Designing a nanobody against an Hpt domain protein from Nitratireductor

The target is an Hpt domain-containing protein from Nitratireductor, and the sequence here may be just one domain of it. The site is mostly helical, with hydrophobic side chains among polar and acidic ones, plus a loop carrying a leucine and an aspartate.

Target sequence: MSETIERRLFDLIQLERQTLGDKMLEREVLQLFLQQISDIQTGIAAADDRVRREMAHALAGSARALGAHALADAAARIETGRQEAADLEALIEAARQTRHLVEMRAASS

Starting nanobody (VHH): QVQLVETGGGLVQPGGSLRLSCTASGFTISKYLMTWYRQAPGKQRELVAVISADGSHTNYTDSVRGRFTISRDNTKNMVYLQMNSLKPEDTAVYYCNVILFDSWGQGTQVTVSS

Predicted structure:
């Protein structure tokens, strides 16, 4: 149950495939991803509609590529939806949860 | 506008060699990990090779290790894939990209016929 939720937040098997199991490449990729997440957390609420969609599009793509599916889905809702307050709150919460798992993974390498 | 253009593909015999090139425009590749992917008909795109921003670290999927070499020239904004000892299973469209980007060029077709 908890394992399934964590896999939706950060699929480590997919991460390993995307980094060829190479810890040095993984570290570099995770640091880039952490910066993208941080940019969303600090900037998306203040951005206008066009900028929010661009930020969300970029994040959705990166998150999907790295196995952060819950974050990718939340970003996709901002990218293509009406940008309701609940959608922004969900994106920020997914970013917070995903960041935690990414930081744990980066610390263990 | 951000573009990635792959060239150098072609039809080769098994055991042959090809050198693929990737030209990036609209951004500078020097700060990014660069990758080569390939996609065979009816299959998902798979990662083939990765190279660190300064070129000092590389890695490869097991099926190409020892046969393919990724390299980069940051002054020319280019990435390369030297492919030796080609096999029919290497037949695919090859794409270069930045590892976190989900924006793709047209790719370059490599066909190894036996």
């Amino acid at each position: 149950m908890s394992e399934t939720i964590e896999r939706r937040l950060f699929d480590l098997i997919q991460l390993e495939r995307q980094t060829l199991g190479d810890k040095m490449l993984e570290r570099e990729v995770l640091q880039l991803f952490l910066q993208q997440i941080s940019d969303i957390q600090t900037g998306i609420a203040a951005a206008d509609d066009r900028v929010r969609r661009e930020m969300a599009h970029a994040l959705a793509g990166s998150a999907r590529a790295l196995g952060a599916h819950a974050l990718a889905d939340a970003a996709a809702r901002i990218e293509t939806g009406r940008q309701e307050a609940a959608d922004l709150e969900a994106l920020i919460e997914a970013a917070r949860q995903t960041r935690h798992l990414v930081e744990m993974r980066a610390a263990s390498s | 506008q951000v573009q990635l253009v792959e060239t150098g593909g072609g039809l080769v015999q098994p055991g042959g060699s090809l050198r693929l090139s990737c030209t990036a425009s609209g951004f500078t590749i020097s700060k990014y990990l660069m990758t080569w992917y390939r996609q065979a008909p009816g299959k998902q795109r798979e990662l083939v090779a990765v190279i660190s921003a300064d070129g000092s670290h590389t890695n490869y999927t097991d099926s190409v290790r020892g046969r393919f070499t990724i390299s980069r020239d940051n002054t020319k904004n280019m990435v390369y894939l030297q492919m030796n000892s080609l096999k029919p299973e290497d037949t695919a469209v090859y794409y270069c990209n930045v590892i976190l980007f989900d924006s793709w060029g047209q790719g370059t077709q490599v066909t190894v016929s036996s």

All structures and binding outcomes here are computed, not measured. Numbering runs sequentially along each chain rather than following an antibody scheme. Changes are always in the binder, and each mutant is built on the working design, meaning the best so far.

1. When it comes to A53S and H57N, predicted binding stays about where it was. In CDR2, Ser53 gains hydrogen bonding to target Glu28, while Asn57 gives up the histidine's hydrogen bond to target Asp22 and most of its packing. Gain and loss may cancel, and the starting design stays.

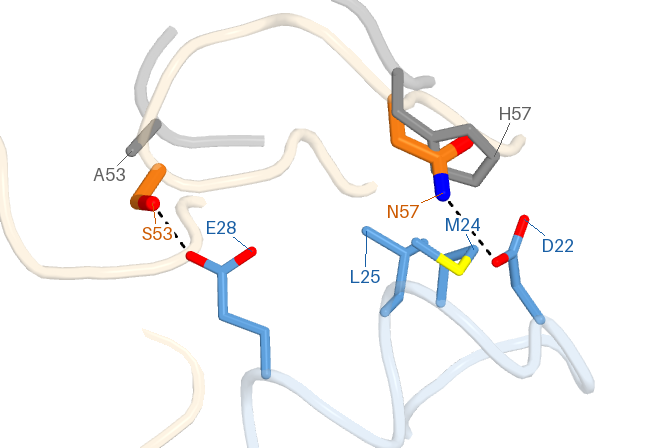
H57N and A53S, with old side chains gray, new ones orange, and target Asp22, Met24, Leu25 and Glu28 blue. Only one of the repeated predictions is pictured each time, with dashes for its possible hydrogen bonds; some don't hold up in repeat predictions, and the text doesn't count them.

2. With L33G and N59T included, the binder is expected to underperform the working design. The changes remove CDR1 Leu33, which lies against target Leu25 and Glu28, and CDR2 Asn59, which hydrogen-bonds to target Asp22. The mutant cannot be placed reliably, so its contacts are unknown.

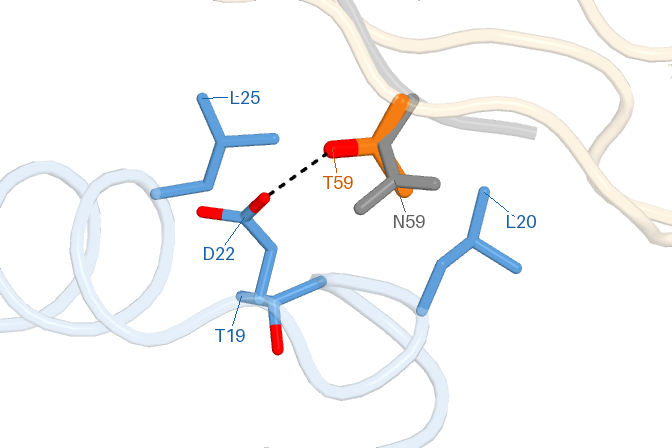
N59T with target Thr19, Leu20, Asp22 and Leu25.

3. Changes: S52I and I99G. Predicted hold on the target: tighter. CDR2 Ile52 rests against target Glu28, which serine only grazed, while CDR3 Gly99 gives up packing on target Val29. Binder Leu33 and Leu100 pick up that valine, and the Ala53 backbone bonds to target Glu28, although Leu100 loses its contacts with target Leu32 and Ser62. Either change could be responsible, and both enter the working design.

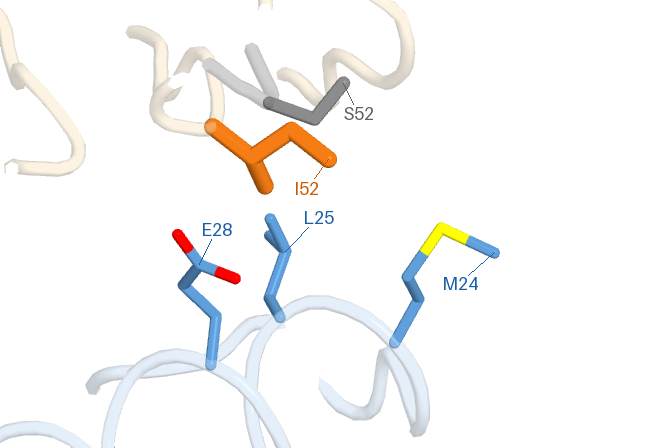
S52I with target Met24, Leu25 and Glu28.

4. Now, with I52L and D102T, predicted binding gets worse. Leu52 still meets target Glu28. In CDR3, Asp102 had a salt bridge to target Arg64 and a backbone hydrogen bond with target His57, whereas Thr102 sits against target Ala58 and Gly61. The binder also shifts, so the lost charge may be only part of the explanation.

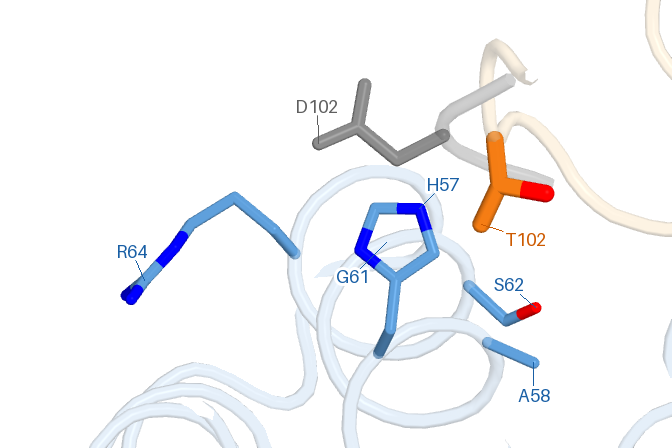
D102T with target His57, Ala58, Gly61 and Arg64.

5. As long as it carries Y32S and D102K, the binder is predicted to fall far short of the working design. No dependable complex emerges. Serine removes the CDR1 ring that touched target Leu32, and lysine puts a positive charge where aspartate paired with target Arg64, plausibly causing repulsion.

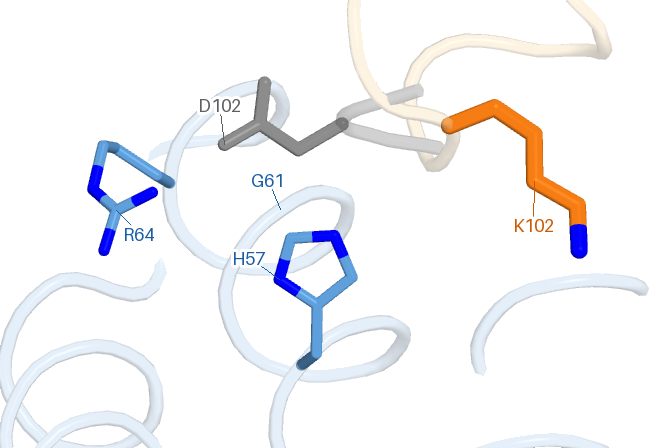
D102K laid onto the earlier design's pose, with target His57, Gly61 and Arg64.

6. Changes: N59F and F101L. Predicted hold: far looser. CDR3 Phe101 only skimmed the target, while Asn59 sat against target Leu20 and Asp22, making a hydrogen bond that phenylalanine's side chain cannot. That casts suspicion on position 59, though there is no trustworthy structure to check.

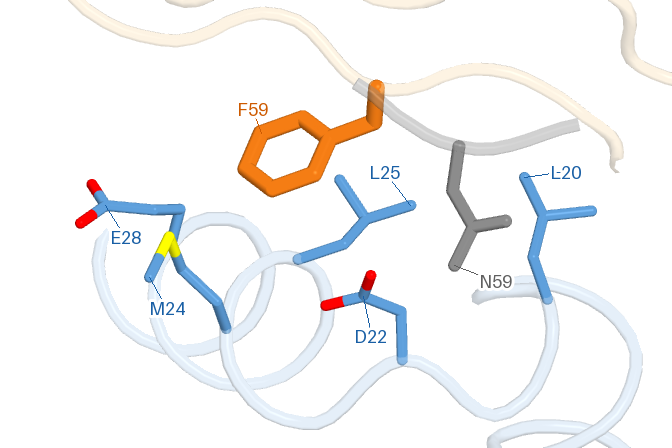
N59F with target Leu20, Asp22, Met24 and Leu25.

7. As for I52S and A53S, modelled binding gets worse. Ser53 adds a hydrogen bond to target Glu28, but Ser52 loses isoleucine's packing against that residue. An exposed hydrogen bond competes with water, which may be why it fails to compensate.

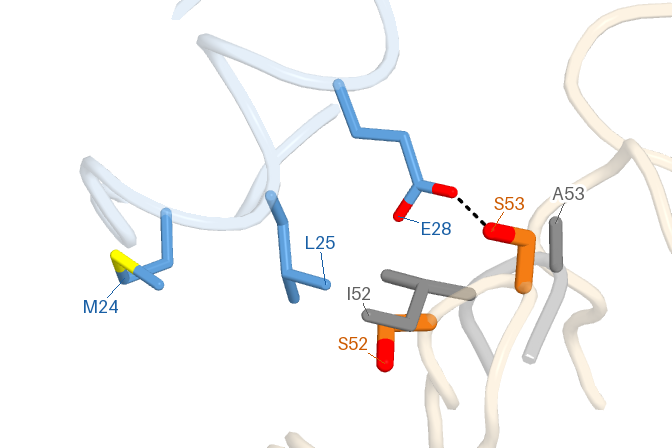
I52S and A53S with target Met24, Leu25 and Glu28.

8. With V50M and L100M included, the binder is expected to outbind the working design. In CDR2, Val50 reached only target Leu25, while Met50 also reaches Thr19 and Leu20. In CDR3, Met100 keeps target Val29 and Leu66 but lets go of Ala65. Long, flexible side chains may suit these largely hydrophobic patches, and the pair is carried forward.

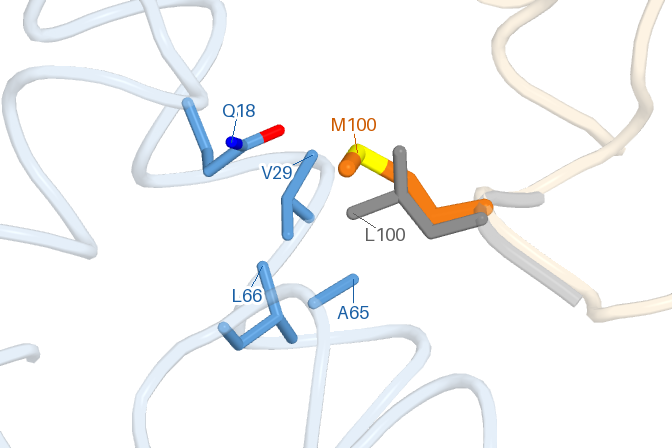
L100M with target Gln18, Val29, Ala65 and Leu66.

9. Changes: L33F and N59Y. Computed hold: far looser. Leu33 lay against target Glu28 and Val29, and Asn59 bonded to target Asp22. Aromatic rings could crowd either spot, but the mutant's placement is too uncertain to tell.

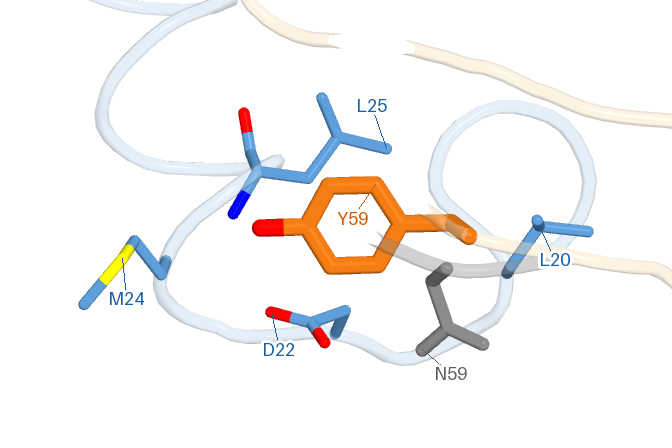
N59Y with target Leu20, Asp22, Met24 and Leu25.

10. When it comes to H57N and M100F, predicted binding gets much worse, and no clear binding mode appears. Binder His57 bonded to target Asp22, and Met100 fitted against target Val29 and Leu66. H57N was tolerated in mutant 1, hinting that the rigid ring at 100 is the trouble, although the background and partner change differed.

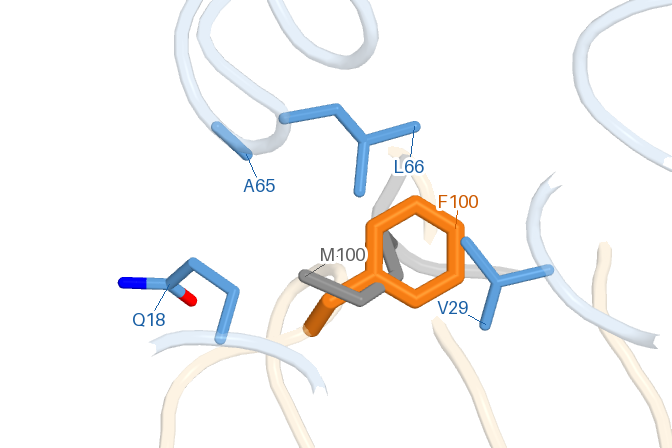
M100F with target Gln18, Val29, Ala65 and Leu66.

11. Given I52V and N59D, the binder is expected to trail the working design badly. Valine shortens the side chain lying on target Glu28, and aspartate replaces a hydrogen-bond donor with a negative charge beside target Asp22. Repulsion is a reasonable inference, though no reliable structure supports it.

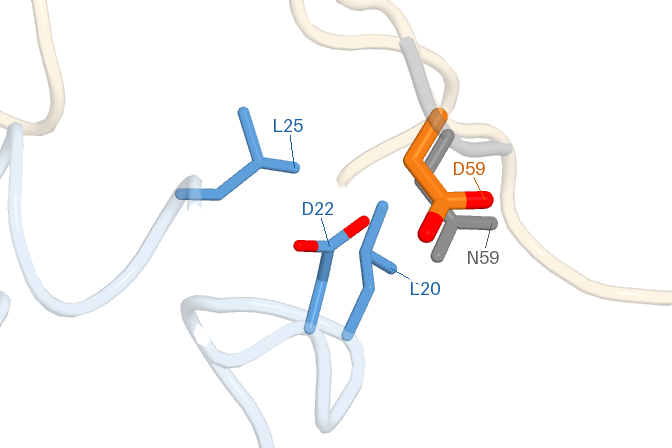
N59D with target Leu20, Asp22 and Leu25.

12. Changes: M50N and N59R. Predicted hold: far looser. Short, polar asparagine is unlikely to match methionine's coverage of target Thr19, Leu20 and Leu25. Arginine might in principle take over the bond to target Asp22, but this mutant finds no convincing fit.

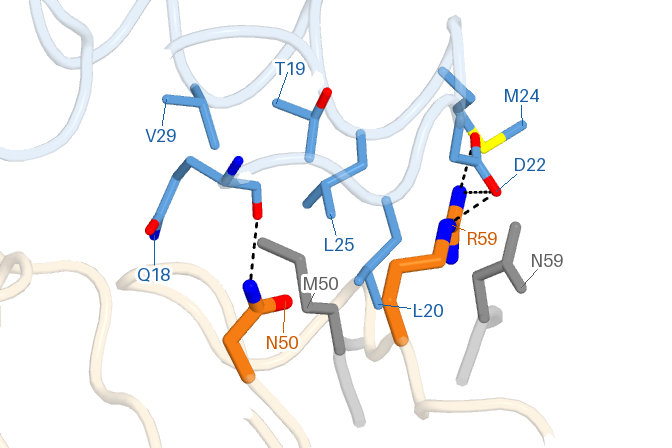
N59R and M50N with target Thr19, Leu20, Asp22 and Leu25.

13. Now, with Y32F and I52A, predicted binding is about the same. Phe32 settles against target Leu32, which tyrosine by now only brushed, and binder Leu33 picks up target Leu25. Ala52 largely loses target Glu28. The effects may offset each other, and the working design stands.

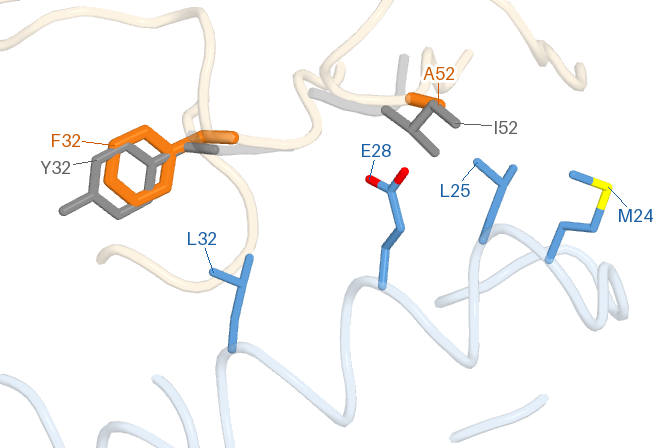
I52A and Y32F with target Leu25, Glu28 and Leu32.

14. As long as Y32R and D102N are included, the binder is predicted to underperform the working design. Arg32 makes no lasting contact, and Asn102 grazes target His57 and Gly61, just as aspartate does in this background. Both original residues were only lightly engaged, so the contacts don't explain the drop.

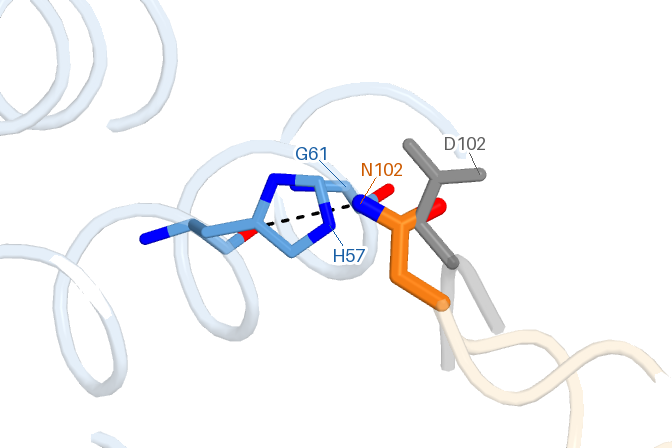
D102N with target His57 and Gly61.

15. Changes: H57R and D102S. Modelled hold: far looser. Binder His57 bonded to target Asp22 and lay against Met24 and Leu25, while binder Asp102 made little contact. Arginine may be too long for the histidine's niche, but the complex is too uncertain to assign blame.

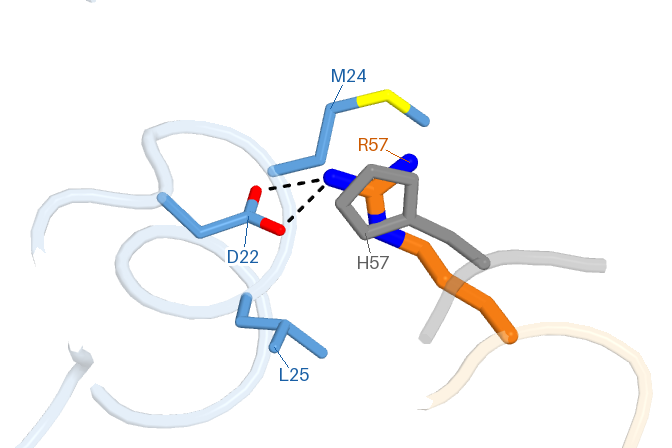
H57R with target Asp22, Met24 and Leu25.

16. As for M50V and H57Y, predicted binding gets much worse. Val50 loses target Thr19 and Leu20, and Tyr57 keeps the bond to target Asp22 but loses Leu25. Binder Leu33 and Ala53 also let go of target Glu28. Preserving a hydrogen bond apparently cannot make up for thinner packing around it.

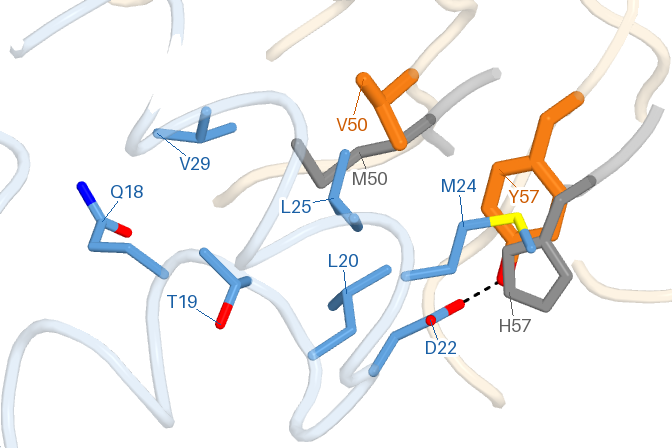
H57Y and M50V with target Thr19, Leu20, Asp22 and Leu25.

17. With L33G and A53Y, the binder is expected to fall far behind the working design, and it cannot be positioned with confidence. Glycine removes the side chain that met target Glu28 and Val29. Tyrosine may crowd the spot where the binder's Ala53 backbone bonded to that glutamate.

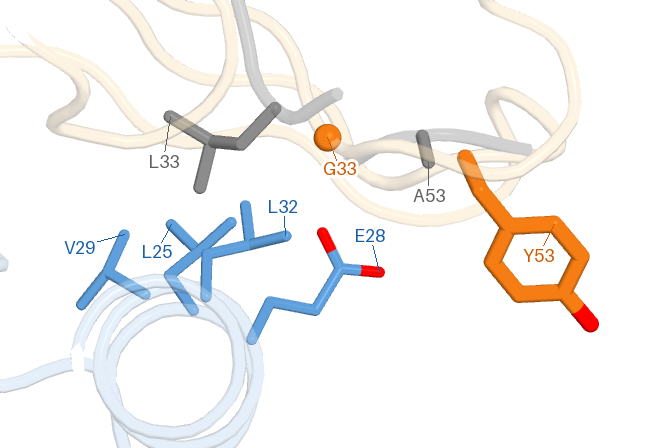
L33G and A53Y with target Leu25, Glu28, Val29 and Leu32.

18. Changes: L33P and G99I. Predicted hold: tighter. Pro33 keeps target Glu28 and trades Val29 for Leu25 and Leu32. Where glycine hardly touched, Ile99 meets target Thr19 and Leu25, rather than the Val29 it met at the start. Binder Met100 gains target Leu32 and Phe33, although binder Met50 and Asn59 lose target Leu20. Proline may help the loops seat differently, but neither change is tested alone. Both are kept.

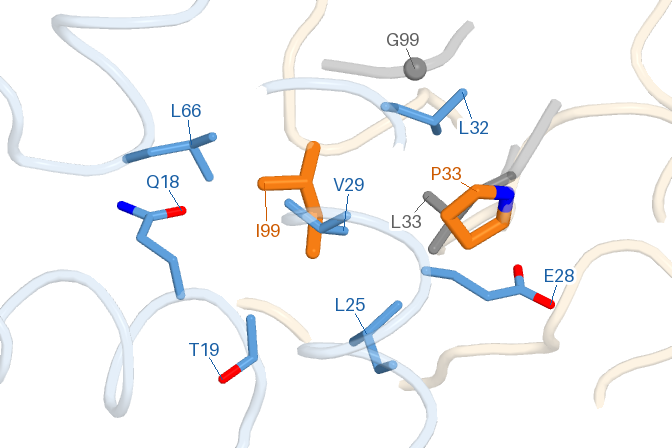
L33P and G99I with target Thr19, Leu25, Glu28 and Leu32.

The best design overall is mutant 18, predicted to bind far better than the start. It carries L33P, V50M, S52I and L100M, with position 99 back at isoleucine.

Final sequence: QVQLVETGGGLVQPGGSLRLSCTASGFTISKYPMTWYRQAPGKQRELVAMIIADGSHTNYTDSVRGRFTISRDNTKNMVYLQMNSLKPEDTAVYYCNVIMFDSWGQGTQVTVSS

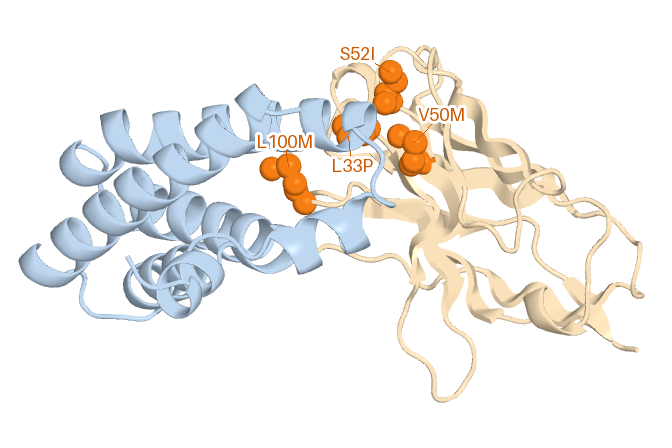
The whole final complex, with the target pale blue, the binder pale orange and side chains that differ from the start as orange spheres.

So what does this target want? Changes came in pairs, so preferences at single positions are inferences. The predictions favor nonpolar, nonaromatic side chains across the helical face. Binder Pro33 covers target Leu25, Glu28 and Leu32, binder Met50 and Ile99 converge on target Leu25, and flexible Met100 lies among target Val29, Leu32, Phe33 and Leu66, with a backbone bond to Ser62. Binder Ile52 adds packing on target Met24 and Glu28, though alanine is tolerated there alongside Y32F.

Around that center, the predictions favor binder His57 and Asn59 as hydrogen-bond partners for target Asp22, a small residue at 53 whose backbone can reach target Glu28, and an aromatic ring at 32. They also favor keeping binder Asp102, even though its salt bridge does not persist. Every mutant that replaces Asn59 is predicted to bind worse. Other things they suggest avoiding in the binder are glycine at 33, aromatic bulk at 33, 53 or 100, a shorter side chain at 50, and arginine or tyrosine at 57.